Q: The target is a polymerase nucleotidyl transferase domain-containing protein from Actinomycetes, and the binder is a minibinder.

Target sequence: MALAVDIAEAIRRIARWAAERDDIAGVLLVGSRARGTARPESDIDVVVLSRDTNRYRDGAWVDELAIAELTGTRPWGAITEYRLVAAGGFEVEINIGHPDWARTDPIDPGTRRVVTEGARIVHDPGGVLAALLHACGRLPGPRS

Starting binder: MSFKEGARLFVRLKREFPNAFSALQFDGEVVPSAGEGEPPSLEEAERLLEEYDDADTFSFWFLIPTPDGLEDFDITVERR

Predicted structure:
């Protein structure tokens, strides 16, 4: 119970933090928690789309987010992975990339795989993620 | 179920599970304020339905803390 409450709060804080930033085009929950198959100790995995990823390179934003401490960063092509560890011991993986990651003409094969394996929209002020999920056949909506 | 029935369920779940994460969408568009702060009143939820009166779908999802972990739950309601 207590760990699951802390994880839900972390996701709420990520959503709130993202909504306060004018460069963030979307936040997508991915991985086992998006699929509903997560164990209590499973990581939180999110993709954050920023129009200005340089804002996040020094890691100072992690203190501002206030959910966890930064323990590592790793580039993965156009995405940079930021690994955080919360006081409760659970891990948060925040993957920050440009909104082009979510393009639909054409859909990036890696992005399609991520979405089809399980994704939930956390924040989407411009509808970029809704369009992506719809194009991948994963979002019920106006097309149907 | 109807959009009104869905909105009532959303409010009930927000009140029952105050520690949960939730998001609410109209035609896939996330409503920014719906997942934050205190649960809306039924009147506030119904005003959202009026604000999005041209939407074809209304959906919401929750990540609910339980003794066994986080359980996800989602509902999508289509306008008839």

A: All structures and outcomes here are computed rather than measured, so each verdict on binding is a prediction drawn from a modelled interface.

Q: With the starting binder as the template, what do F21→D, D27→V, T57→Q and P65→M do?

A: The mutant ranks worse and has no reliable placement on the target. In the template, F21 on the first strand rests against target I11, R12 and V122, P65 against target A4 and V5, and D27 against target P142. Putting a charged aspartate among nonpolar groups may be costly, though no change is tested alone.

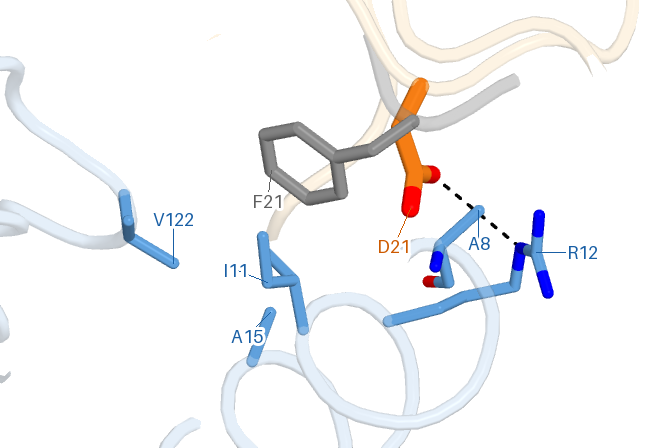
F21→D near target I11, R12 and V122, with the old side chain gray, the new one orange and target residues blue. Dashes in these pictures mark polar contacts in a single prediction; a bond that most other predictions lack is treated as absent in the text.

Q: How about N19→P, D56→F, P65→N and L70→I?

A: The modelled interface deteriorates, and the binding position becomes uncertain. Binder N19 has a backbone hydrogen bond to target R12, which proline's rigid ring could disturb. P65 and L70 together cover target helix residues A4, V5 and I7, so reshaping them is another possible cause.

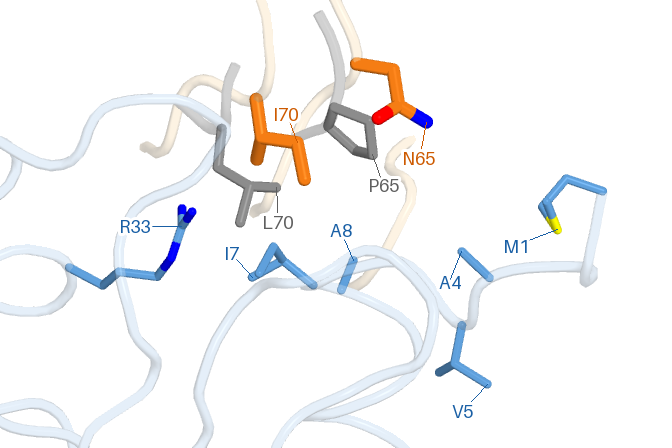
L70→I and P65→N near target A4, V5 and I7.

Q: What about P65→E alone?

A: It ranks about the same, and the template stays. Proline on the second strand offers a nonpolar surface to target A4 and V5. The glutamate cannot be placed with confidence, so this is weak evidence that a charge fits there.

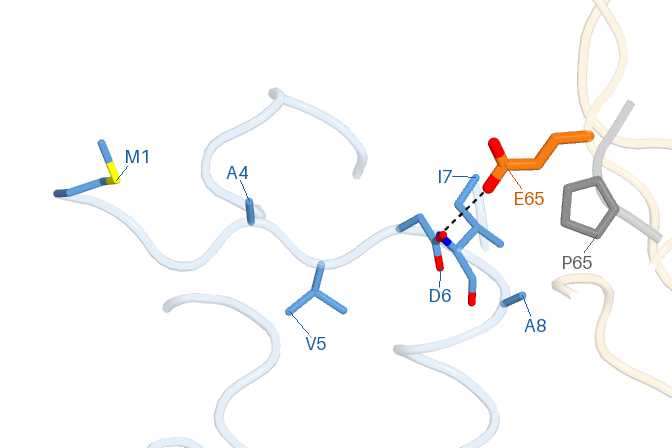
P65→E near target A4 and V5.

Q: And A20→G, G28→N, D56→L and P65→M?

A: This mutant ranks worse, with no dependable pose. Binder A20 hydrogen-bonds to target R12 through its backbone, and glycine might loosen that loop. P65 is also replaced, while G28 and D56 only graze the target. The cause remains open.

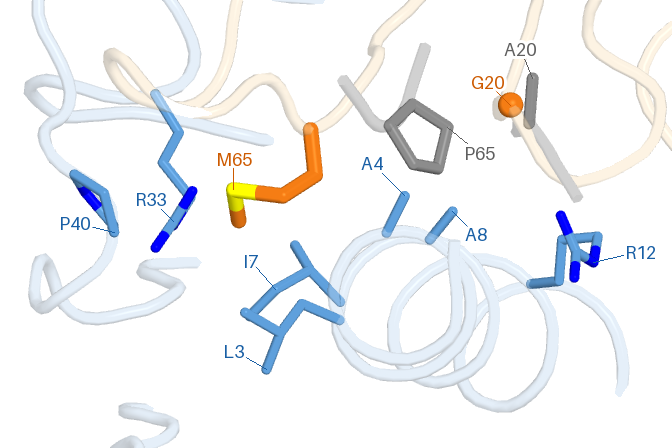
P65→M and A20→G near target A4, A8 and R12.

Q: What comes of A20→G, F21→H, P67→N and D68→S?

A: The modelled interface deteriorates, leaving the new contacts unknown. Histidine is more polar than phenylalanine and may suit target I11 and V122 less well. The mutant also alters the loop that holds target R12 and removes the proline touching target M1.

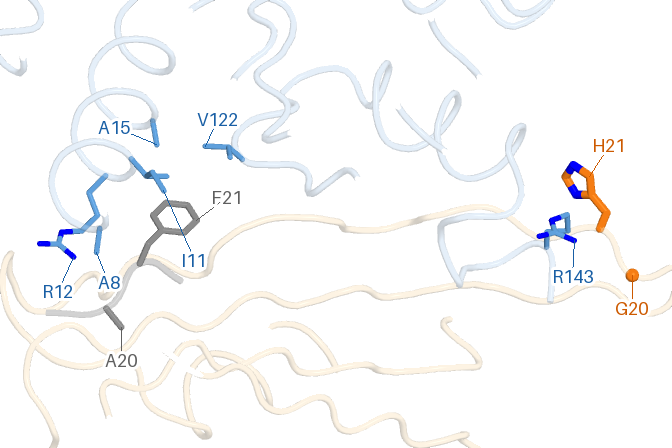
F21→H and A20→G, overlaid on the template's pose, near target I11, R12 and V122.

Q: What does F21→V do by itself?

A: It ranks better and becomes the template. Where phenylalanine reaches target I11, R12 and V122, valine sits against target A8 and I11. Binder W61 also loses touch with target L29, so the gain is not simply more contact. Valine favors strands, and a compact nonpolar group plausibly fits more easily against the target helix.

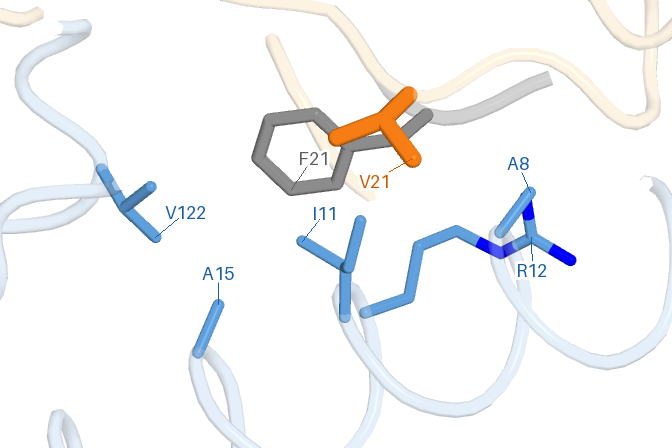
F21→V near target A8, I11 and R12.

Q: How do W61→F, T66→G, P67→E and D72→E fare?

A: The mutant ranks worse and adopts a different pose. In the template, W61 lies against target R120 and D72 forms a salt bridge with it. Now F61 meets target A8, E9 and R12, E72 pairs with target R12 and R16, and position 67 leaves target M1. The new salt bridges apparently do not make up for leaving the original arrangement.

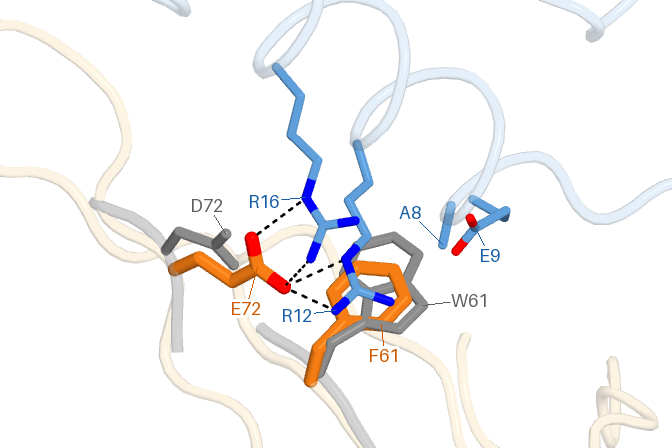
D72→E and W61→F near target A8, E9, R12 and R16, with the old binder overlaid on the new pose.

Q: What happens with A23→Q, P67→M and L70→F?

A: The modelled interface deteriorates sharply, and no pose can be trusted. Binder A23 sits at the edge of target I121, P67 touches target M1, and L70 on the third strand meets target A4. All the replacements are larger, so crowding is a reasonable guess.

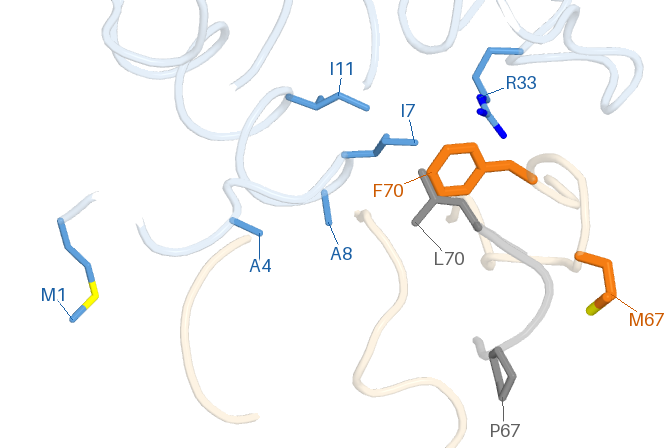
L70→F and P67→M near target M1, A4 and I7.

Q: And L48→I, T57→S, W61→F and T66→G?

A: That ranks far worse, without a credible placement. Phenylalanine lacks tryptophan's broad ring and hydrogen-bond donor beside target R120, while serine drops a methyl group near target P140. W61→F and T66→G have now appeared together in two losing mutants, so the smaller ring and the flexible glycine are both suspects.

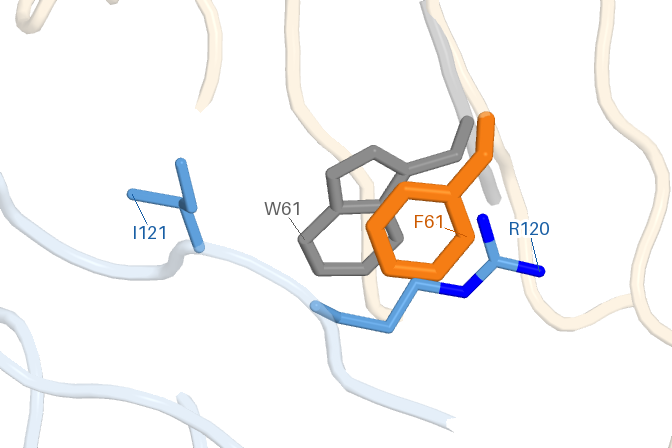
W61→F, overlaid on the template's pose, near target R120 and I121.

Q: What is the effect of A34→V?

A: The ranking is essentially unchanged, so the template stays. Neither side chain at this binder loop position makes lasting contact with the target, which fits the result.

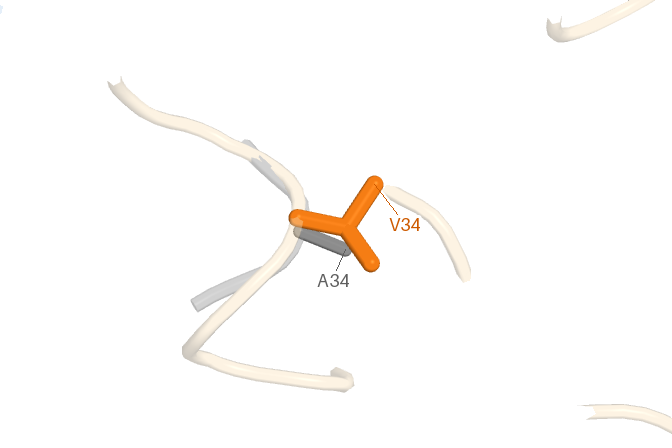
A34→V, with no target residue close enough to draw.

Q: What about A20→S, Q25→F and V30→Q?

A: The modelled interface improves, and all three changes enter the template. F25 lies against target I121, which glutamine only brushes. Q30 trades valine's contact with I121 for hydrogen bonds to the backbone of target V122 and D124, and it touches target H123. S20 keeps the backbone bond to target R12.

Elsewhere, binder V21 now reaches target R12, and W61 touches target V122 and hydrogen-bonds to the I121 backbone. Covering the target strand's nonpolar side chain while satisfying its backbone seems a good combination, though the credit cannot be divided.

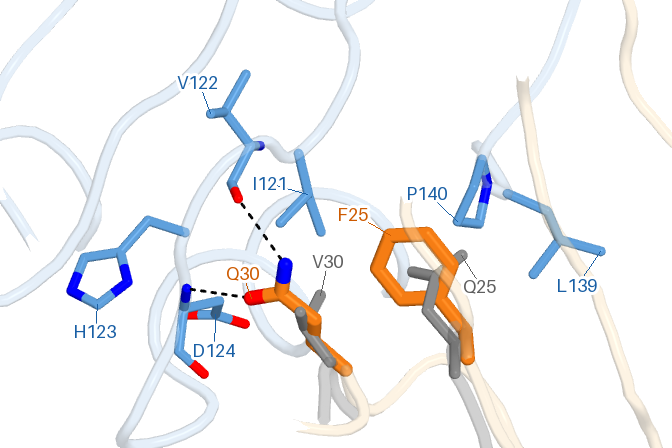
V30→Q and Q25→F near target I121, V122, H123 and D124.

Q: How does a mutant with G6→A, E29→R, A34→V and T66→R compare?

A: It ranks better and takes over as the template. The contacts do not explain why: R66 only skims target M1 and A4, as threonine does, and the other positions stay clear. Alanine may steady the binder's first helix, or the shift toward positive charge may help.

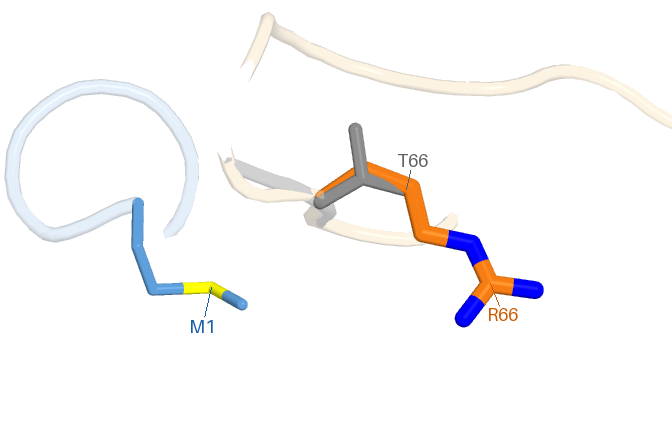
T66→R near target M1.

Q: What does N19→E do alone?

A: It ranks far worse, and the pose becomes unreliable. Binder N19 bonds to target R12 through its backbone. An acid near arginine might look attractive, but asparagine readily adopts unusual turn conformations and may be shaping this loop. That would also fit the earlier loss with proline here.

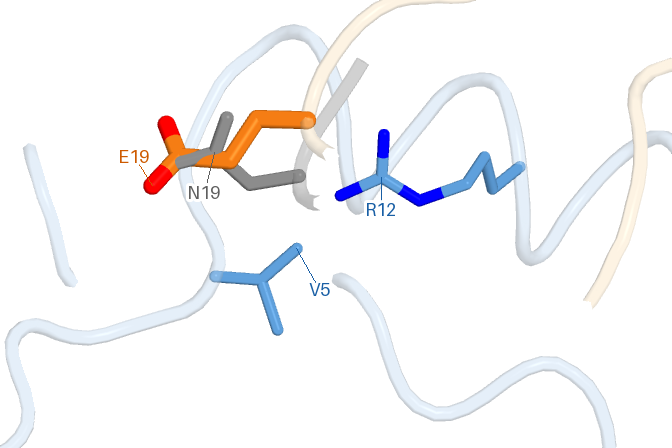
N19→E near target V5 and R12.

Q: And F25→L, E36→H, R66→Y and D74→E?

A: The modelled interface deteriorates greatly, with no clear binding position. Leucine removes the aromatic ring against target I121, and glutamate lengthens a side chain already salt-bridged to target R120. Either could matter, whereas binder E36 and R66 make only glancing contact.

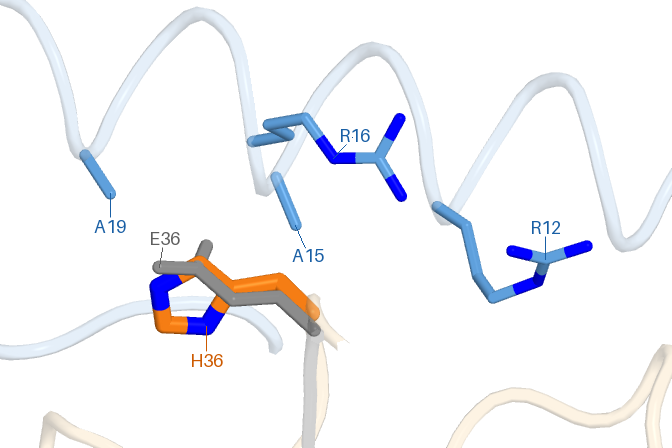
E36→H near target A15 and R16.

Q: What follows from P40→L, E46→R and D72→E?

A: The mutant ranks better, and these changes are carried forward. E72 keeps aspartate's salt bridge to target R120, and its longer side chain also lies against that arginine. This is the visible gain, although binder L40 and R46, both away from the target, could act indirectly. D72→E also appears in an earlier losing mutant, so its companions or the template evidently matter.

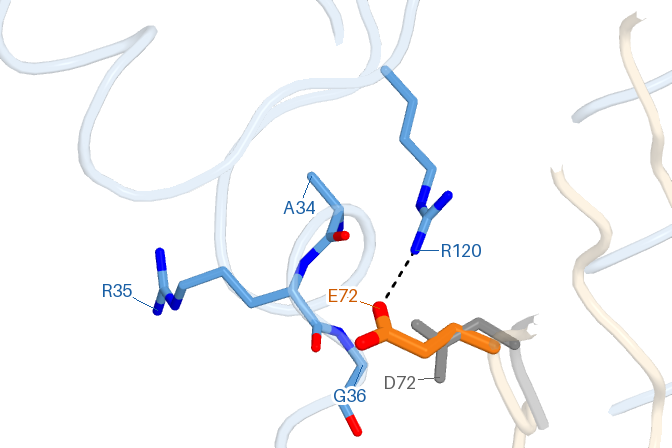
D72→E near target R35 and R120.

Q: What about D56→E?

A: The modelled interface holds level, and the template is kept. Neither acid in this binder loop engages the target steadily. Binder T76 picks up a contact with target P140, to no clear benefit.

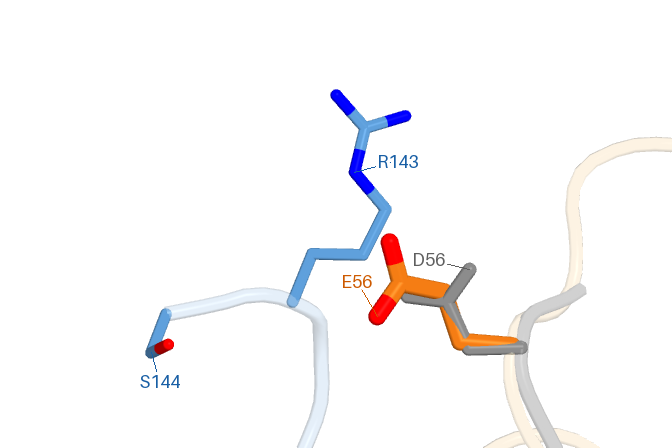
D56→E near target R143 and S144.

Q: How do S2→T, S22→G and G35→V turn out?

A: They rank worse. None of the original residues has a stable target contact. V35 now touches target A15, binder E36 meets target R16, and W61 meets target I121. However, binder P65 and L70 lose their hold on the A4 and V5 patch, and binder K14 approaches the like-charged target R12. Those costs seem to outweigh the gains.

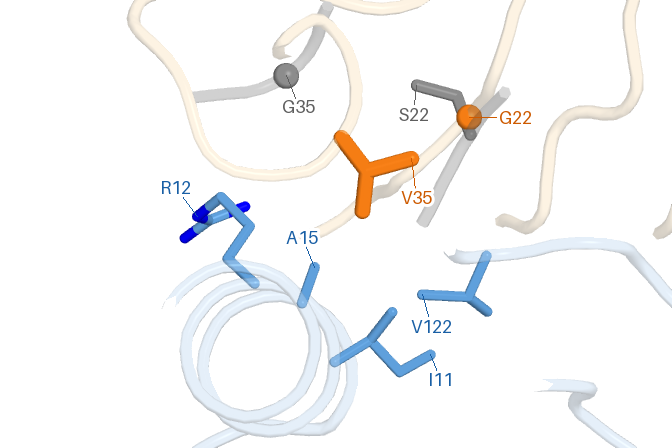
G35→V and S22→G near target R12, A15 and V122, with the old binder overlaid on the new pose.

Q: And V21→A, D27→S, D56→Q and P65→M?

A: This one ranks far worse, with its placement in doubt. Alanine may be too small to fill valine's space against target A8, I11 and R12. P65→M, beside target A4 and V5, is also suspect: every mutant carrying it loses, though it never appears alone.

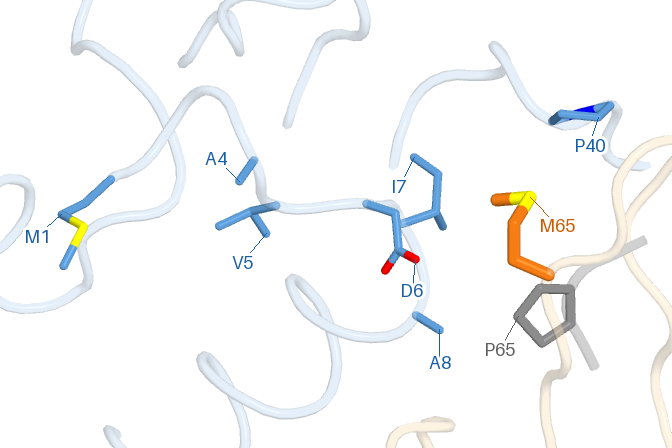
P65→M near target A4 and V5.

Q: What do A23→G, F25→I and D27→E do?

A: The modelled interface deteriorates badly, and the pose shifts. I25 only brushes target I121, positions 23 and 27 lose their light contacts, and binder Q30 loses its hydrogen bonds to target V122 and D124. The phenylalanine may help hold Q30 in position, though glycine could also weaken the first strand.

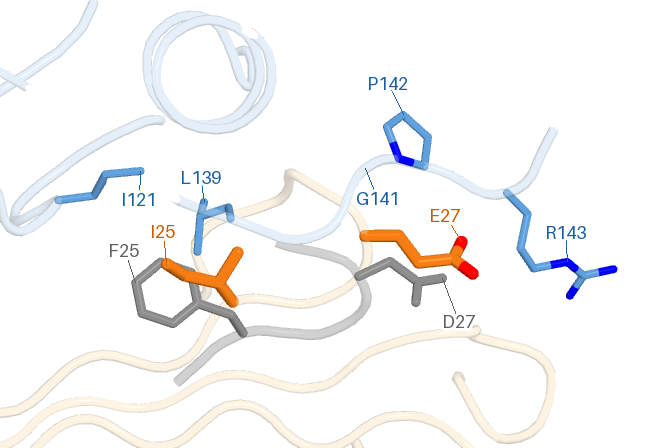
D27→E and F25→I near target I121, L139 and P142.

Q: Which design is best overall?

A: It is the template formed by P40→L, E46→R and D72→E, which also carries F21→V, A20→S, Q25→F, V30→Q, G6→A, E29→R, A34→V and T66→R. It ranks far better than the start, and its interface is predicted with confidence.

Final binder: MSFKEAARLFVRLKREFPNSVSALFFDGRQVPSVGEGEPLSLEEARRLLEEYDDADTFSFWFLIPRPDGLEEFDITVERR

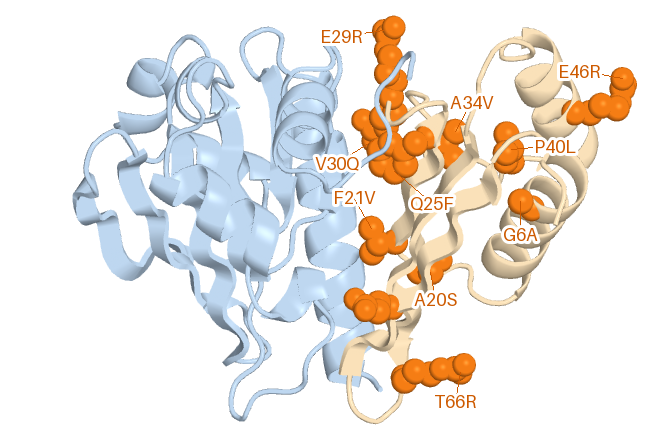
The whole final complex, with the target pale blue, the binder pale orange and side chains that differ from the start as orange spheres.

Q: What does this target want from a binder?

A: Along the target helix, the predictions favor compact nonpolar side chains: binder V21 against A8, I11 and R12, with P65 and L70 around A4. Binder N19 and S20 hold target R12 through their backbones, while P67 touches and backbone-bonds to target M1.

Along the target strand, they favor an aromatic F25 over I121 and a polar Q30 bonding to the V122 and D124 backbone. Binder W61 bonds to the I121 backbone and joins L63 against target R120, which pairs with the acidic E72 and D74. Binder T57 adds contact with target P140.

The firmest lessons come from single changes: valine is preferred to phenylalanine at binder position 21, and glutamate should be avoided at 19. More tentatively, the predictions disfavor polar or tiny residues at 21, smaller replacements for F25 or W61, methionine at 65, added bulk at 67 and 70, and new glycines in the binder's strands.